# Mutating a nanobody against ribonuclease P protein

The starting design was a 115-residue nanobody with no well-defined position on its target, the protein component of ribonuclease P from Actinomycetota (the sequence may cover just one domain). All structures and outcomes here come from computation, and none has been checked in the lab.

Target sequence: MVFSHGKRCRVGGITVLWAPGHPDEVRVGLVASRRVGKAVVRNRVKRRLRAALMEIDPASGRDYVIVAGRQVAEAPFLTVVGWLRATLGQR

Starting nanobody: EVQLVESGGGLVQTGDSLRLSCAASGSSSKFPVQAWFRQAPGKQRELVARVMDDGETGYADFAKVRFTISRDTAKQTVYLQMSSLRPEDTAVYYCAVLARVRIYWGQGTQVTVSS

The predicted pose of the binder on its target:
């Protein structure tokens, strides 16, 4: 489980946890905590993360869990992309 | 599991148009994001365009005017219409989808634009 055995990195409104996964795959779980808001806000956060995720090419062979904070709902889109690059692209 | 098959690539001349297709098959039918990427020799793979499940699109700067992403959800197919092609558009074009918790990639289709 990524939460139990993974590494962690936080940049801006995003915390990313990762652990070794299948060598030829990238798996990504998206989590919007209850502190983010009601369901409508959490769905907006997840939709924005899905869009931003396709702007990057994360390292293969890892399972990722992306935990989004409230900031993701309203931050400029390129800012969200930048947070993902800073957390997912690190070696 | 999701399988993606690109088609429509080939050798064309500067100024030509080309339509790429990406057919999805497998156990998942829900794709929150579908996208096209490209990779030229010696370069990093880069986003060309994406489309969300509500129809919202996004394009790389080089693609905004000349390329159009669209999809046919009934056929589980996403398209990339490319026009006014230039030699610098030469690349392998990859289809990608986000399905549940995984990103799936096709094997790519070569597009070569001669001067």
């Amino acid at each position: 489980m990524v939460f139990s055995h993974g590494k962690r990195c936080r940049v801006g409104g995003i915390t990313v946890l990762w652990a070794p996964g299948h060598p030829d795959e990238v798996r990504v779980g998206l989590v919007a905590s209850r502190r983010v808001g009601k369901a409508v806000v959490r769905n907006r956060v997840k939709r924005r993360l899905r869009a931003a995720l396709m702007e990057i090419d994360p390292a293969s062979g890892r399972d990722y869990v992306i935990v989004a904070g409230r900031q993701v709902a309203e931050a400029p889109f390129l800012t969200v992309v930048g947070w993902l690059r800073a957390t997912l692209g690190q070696r | 599991e999701v399988q993606l098959v690109e088609s429509g690539g080939g050798l064309v001349q500067t100024g030509d148009s080309l339509r790429l297709s990406c057919a999805a098959s497998g156990s998942s039918s829900k794709f929150p994001v579908q996208a096209w990427f490209r990779q030229a020799p010696g370069k990093q793979r880069e986003l060309v365009a994406r489309v969300m499940d509500d129809g919202e699109t996004g394009y790389a700067d080089f693609a905004k005017v000349r390329f159009t992403i669209s999809r046919d959800t009934a056929k589980q197919t996403v398209y990339l219409q490319m026009s006014s092609l230039r030699p610098e558009d030469t690349a392998v074009y990859y289809c990608a989808v986000l399905a549940r918790v995984r990103i799936y990639w096709g094997q790519g289709t070569q597009v070569t634009v001669s001067s």

Residues are numbered sequentially along each chain, without an antibody numbering scheme. Each round mutated the best design so far, called the parent, and was compared with it.

## Round 1: R50Y/V101H

Predicted binding was weaker with R50Y in CDR2 and V101H in CDR3. Aromatic rings replaced a positive charge and a small hydrophobic side chain, but neither design had a reliable placement, so contacts could not explain the decline. The starting design remained the parent.

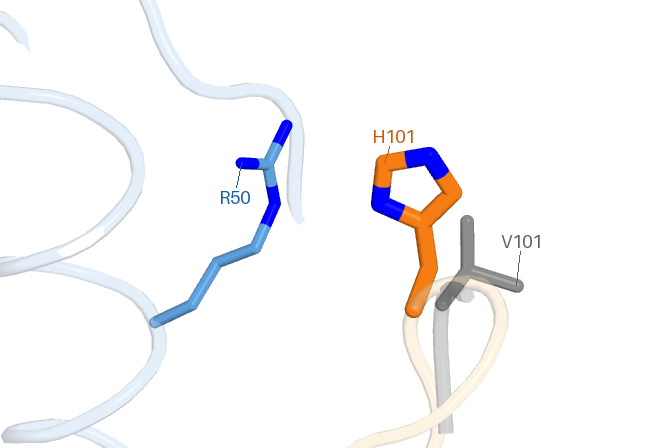
V101H near target Arg50, with the parent superimposed on the variant's pose; in close-ups, old side chains are gray, new ones orange and target residues blue. The close-ups each come from a single predicted structure, whose polar contacts are dashed; the text counts only contacts that most of the models share.

## Round 2: R50H/R100V

R50H with R100V decreased predicted affinity. The pair removed an arginine each from CDR2 and CDR3. Again there was no dependable pose to interpret, and both mutations were dropped.

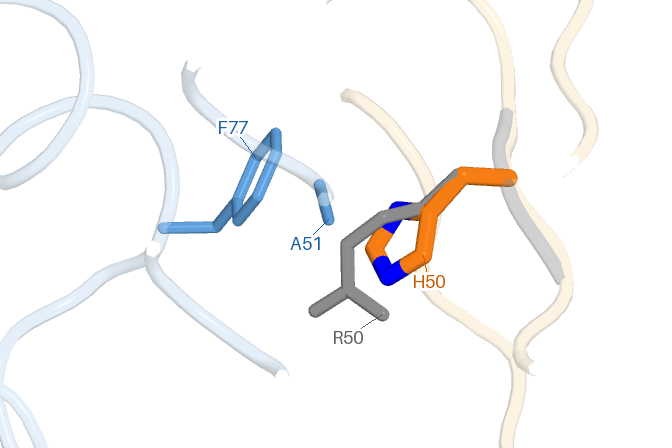
R50H near target Ala51 and Phe77, with the parent superimposed on the variant's pose.

## Round 3: P32W

With P32W in CDR1, predicted binding became far stronger. The nanobody now had a defined pose, with its Trp32 against Arg50 on a target helix. A broad indole ring suits arginine, offering both hydrophobic surface and a possible cation–π interaction, which may have anchored the complex. Removing proline could also have freed the loop's backbone. This variant became the parent.

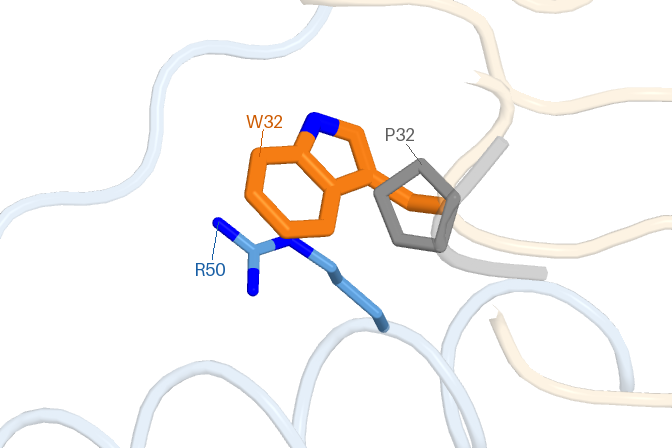
P32W beside target Arg50.

## Round 4: K30P/W32Y

The CDR1 pair K30P/W32Y left predicted affinity about the same. Binder residue 30 made no lasting target contact as lysine or proline, while Tyr32 rested on target Arg50 as tryptophan had. That suggested either aromatic ring could do the job. The parent, with Trp32, was retained.

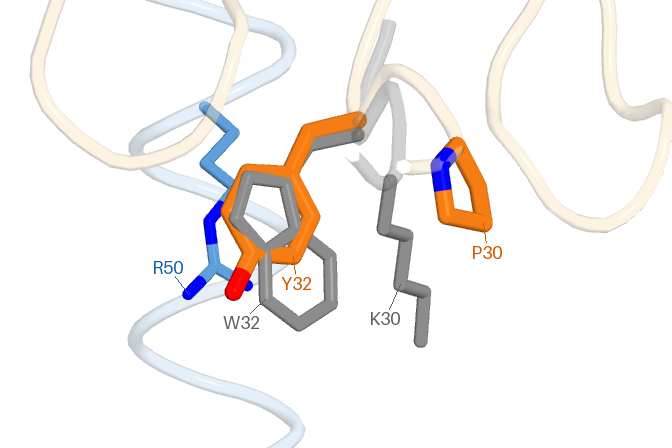
W32Y and K30P, shown with target Arg50.

## Round 5: D53R/L98V

Predicted affinity fell sharply with D53R/L98V, and the pose became uncertain. In the parent, CDR2's Asp53 had no consistent partner, whereas CDR3's Leu98 lay against target Arg50. Valine may have been too short to maintain that contact, or the charge reversal may have been unfavorable near a basic helix. This round could not separate the two, and neither was kept.

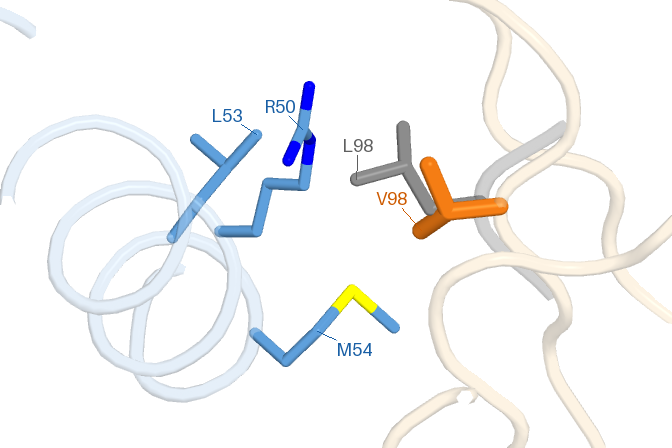
L98V with target Arg50, Leu53 and Met54, the variant overlaid on the parent's pose.

## Round 6: R102N/I103V

R102N/I103V, both in CDR3, gave much weaker predicted binding. The binder's Arg102 had formed a salt bridge with target Glu25, despite sitting near the like-charged target Arg27. Its Ile103 had made a backbone hydrogen bond with target Val26 and touched target Leu53. The variant could no longer be placed reliably, plausibly because it gave up both a charge and some hydrophobic bulk. The parent stood.

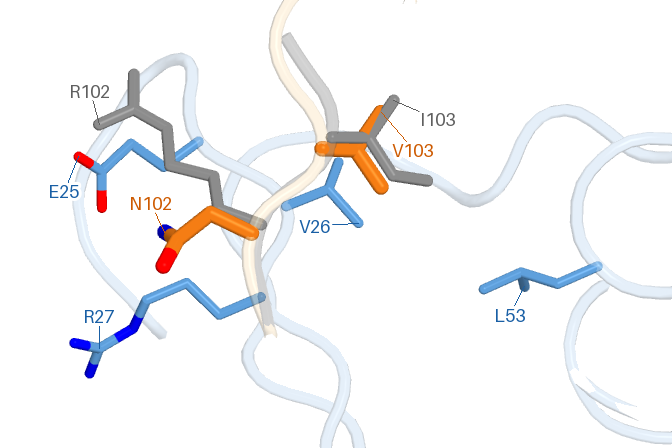
R102N and I103V with target Glu25, Val26, Arg27 and Leu53.

## Round 7: V101S/R102K

Predicted affinity increased with V101S/R102K. The binder's Ser101 kept valine's backbone hydrogen bond to Val28 on a target strand, and traded a packing contact for an extra hydrogen bond to that residue's backbone. Lys102 preserved the salt bridge to target Glu25 and lay along target Arg27, without the close approach of like charges seen before. Either change could have improved the fit along the strand, and both were carried forward.

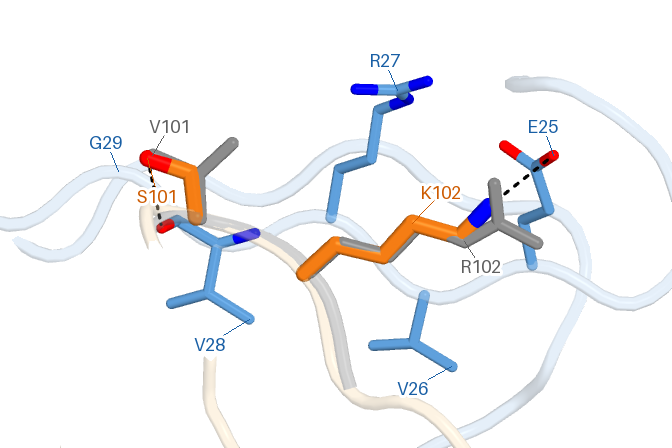
V101S and R102K with target Glu25, Val26, Arg27, Val28 and Gly29.

## Round 8: D54F

D54F in CDR2 weakened predicted binding. The binder's Asp54 had formed a salt bridge with target Arg47, whereas phenylalanine only leaned against it. The ring apparently did not make up for the lost charge pair, so Asp54 stayed.

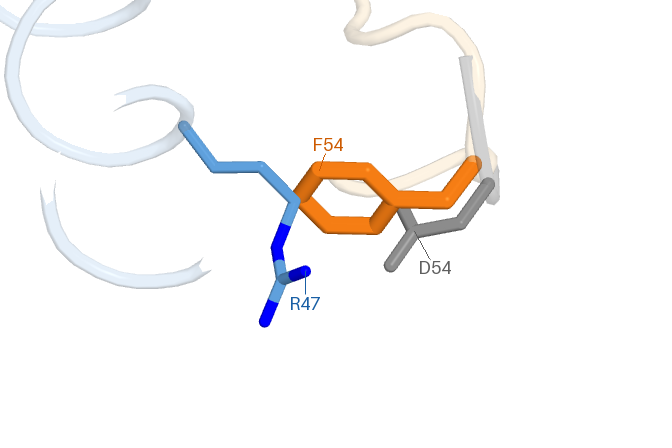
D54F beside target Arg47.

## Round 9: K30P/I103L

Combining K30P with I103L lowered predicted affinity. Binder residue 30 still had no regular contact with the target. Leu103 kept the backbone hydrogen bond to target Val26, but its packing shifted from target Val26 and Leu53 to Met54, which the binder's Arg50 now also touched. The altered packing or a stiffer CDR1 could have been responsible, and the pair was discarded.

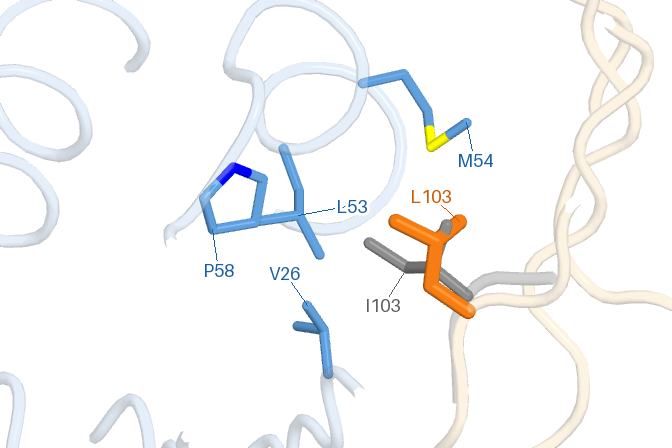
I103L among target Val26, Leu53, Met54 and Pro58.

## Round 10: R50H/D53E

Predicted binding was far weaker after the CDR2 mutations R50H/D53E. In this parent, the binder's Arg50 rested on target Ala51, and its Asp53 formed a salt bridge with target Arg47. Histidine is shorter than arginine and mostly neutral, while glutamate carries aspartate's charge farther out. Either might have upset the fit to the helix. The variant lacked a settled pose and was dropped.

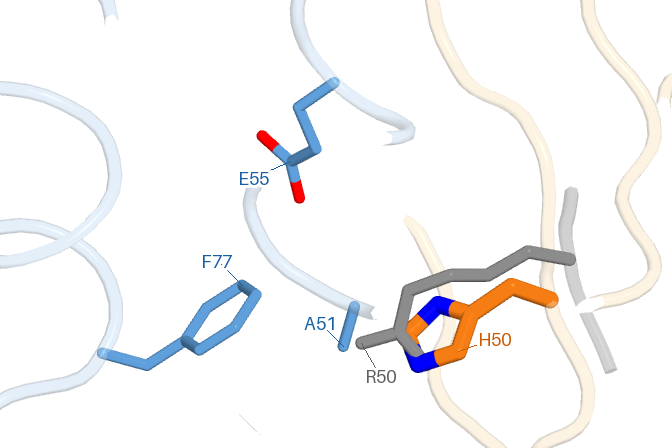
R50H with target Ala51, Glu55 and Phe77.

## Round 11: V33L/R50A

V33L/R50A caused a large decrease in predicted affinity and left the placement unresolved. CDR1's Val33 had sat against target Arg50 and Met54, and the binder's Arg50 against target Ala51. Leucine may have crowded the helix, while alanine removed most of the side chain that had reached it. Neither effect was isolated, and the parent was unchanged.

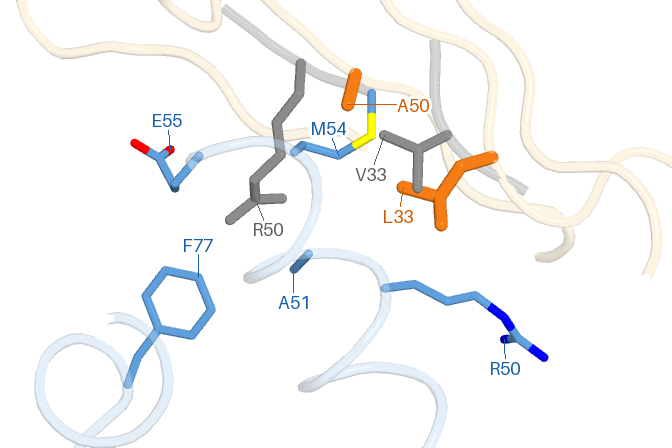
V33L and R50A with target Arg50, Ala51, Met54, Glu55 and Phe77.

## Round 12: S101L/I103D

With S101L/I103D, predicted binding weakened greatly, and the model lost its defined pose. Leucine lacked the hydroxyl that let the binder's Ser101 make an extra hydrogen bond to target Val28. Aspartate put a charge where Ile103 had nestled against target Val26 and Leu53. Burying a charge among hydrophobic residues is usually costly, making it a likely contributor. Neither mutation was kept.

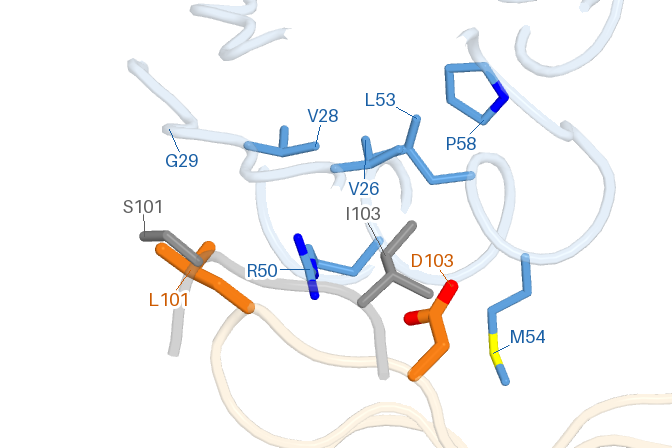
S101L and I103D with target Val26, Val28, Gly29, Arg50, Leu53, Met54 and Pro58.

## Round 13: R100G/I103L

R100G/I103L raised predicted affinity. Binder residue 100 had no persistent target contact before or after. Leu103 retained both the backbone hydrogen bond and the packing with target Val26, while exchanging target Leu53 for Met54. The binder's Leu47 and Arg50 also gained contact with Met54, although Ser101 lost its extra hydrogen bond.

Since I103L had also been in the unfavorable pair of round 9, its context seemed to matter. Glycine may have let CDR3 adjust, or helped by removing a positive charge near a basic target. Both mutations entered the parent.

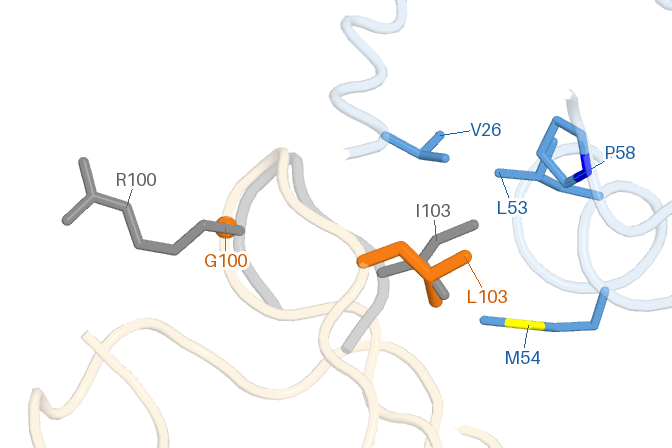
I103L and R100G, shown with target Val26, Leu53, Met54 and Pro58.

## Round 14: R50K/D54I

There was little change in predicted binding with R50K/D54I. The binder's Lys50 stayed against target Ala51, hydrogen-bonded to its backbone and formed a salt bridge with target Glu55, but lost arginine's contact with Met54. Ile54 still touched target Arg47, without aspartate's salt bridge, and binder Leu47 moved from target Met54 to Glu55. One new charge pair may have offset the loss of another. The parent was retained.

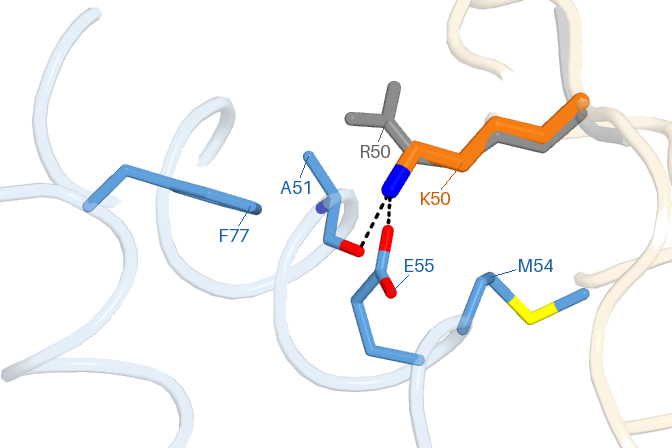
R50K with target Ala51, Met54, Glu55 and Phe77.

## Round 15: L98V

On its own, L98V made predicted binding much weaker. The binder's Leu98 had pressed against target Arg50, and with valine there was no reliable pose. The shorter, β-branched side chain probably could not fill the same space. This mutation might therefore have been enough to explain round 5, leaving the effect of D53R unknown. Leu98 stayed.

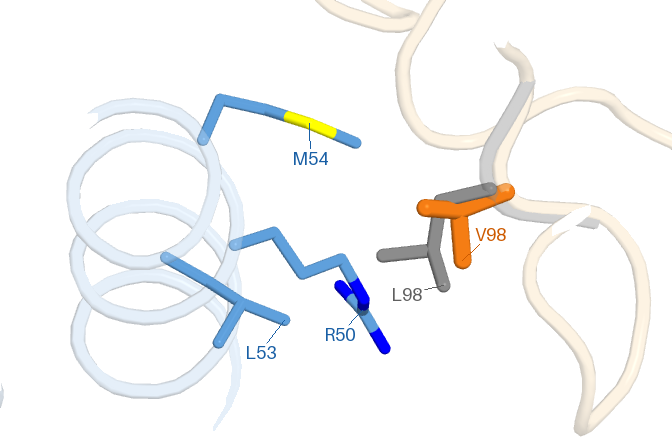
L98V with target Arg50, Leu53 and Met54, the variant overlaid on the parent's pose.

## Round 16: V33A

Predicted binding was stronger with V33A. The binder's Ala33 still touched target Met54 but no longer reached target Arg50. The framework contacts also rearranged: binder Phe37 and Leu47 left Met54, Phe37 met target Glu55 and Ile56, and binder Arg45 met target Asp57. The smaller side chain seemingly let the nanobody settle against the end of the helix and the following loop. V33A was carried forward.

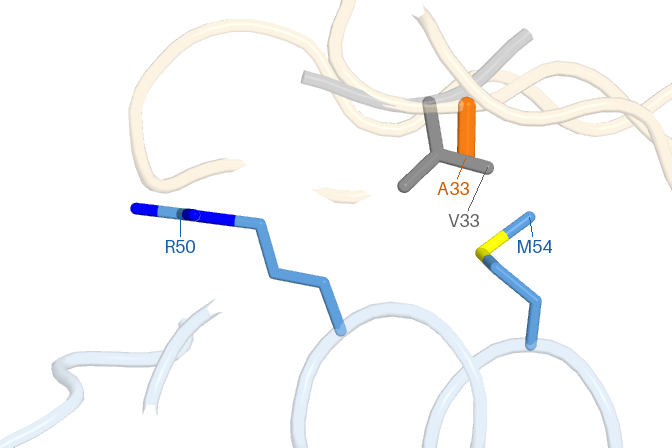
V33A with target Arg50 and Met54.

## Round 17: Q34M

Q34M in CDR1 made no appreciable difference to predicted affinity. Glutamine and methionine both only grazed target Met54, so the added hydrophobicity probably had little to act on. Gln34 was kept.

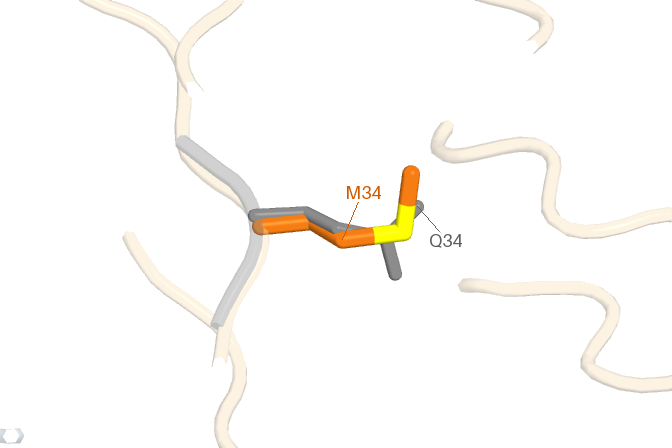
Q34M, with no target residue close enough to be drawn.

## The final design

The best design was the one from round 16, carrying P32W/V33A/R100G/V101S/R102K/I103L. It had a well-defined modelled interface and far stronger predicted binding than the start.

Final nanobody: EVQLVESGGGLVQTGDSLRLSCAASGSSSKFWAQAWFRQAPGKQRELVARVMDDGETGYADFAKVRFTISRDTAKQTVYLQMSSLRPEDTAVYYCAVLAGSKLYWGQGTQVTVSS

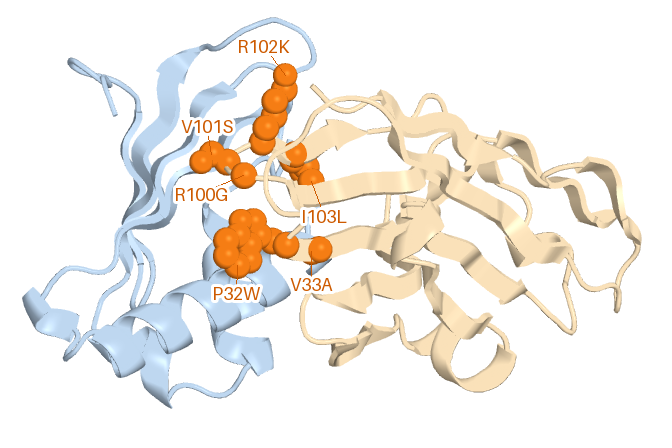
The whole final complex, with the target in pale blue, the binder in pale orange and side chains that differ from the start as orange spheres.

## What this target wants from a binder

The predictions favor a binder that covers the target helix from Arg47 to Glu55 while pairing with the strand from Glu25 to Val28. Against target Arg50, they favor an aromatic residue at binder position 32 (tryptophan, or apparently tyrosine) and leucine at 98. Beside target Met54, position 33 did best as a small alanine, with binder Met52 also covering the helix.

Along the strand, binder residues 101 and 103 supplied backbone hydrogen bonds. The preferred combination was Ser101, a positive residue at 102 facing target Glu25, and a hydrophobic Leu103 against target Val26, Met54 and Pro58, with glycine at 100. These preferences came from paired mutations, so their individual weights are uncertain.

Complementary charges completed the final model: binder Asp53 paired with target Arg47, binder Arg50 with target Glu55, and framework Arg45 with target Asp57. Framework Phe37, Leu47 and Trp105 added packing around target Glu55 to Asp57.

The predictions argue most directly against shortening binder Leu98 to valine or replacing Asp54 with phenylalanine. More tentatively, they disfavor a charge at 103, extra bulk at 33, and loss of the long, positive side chains at 50 and 102.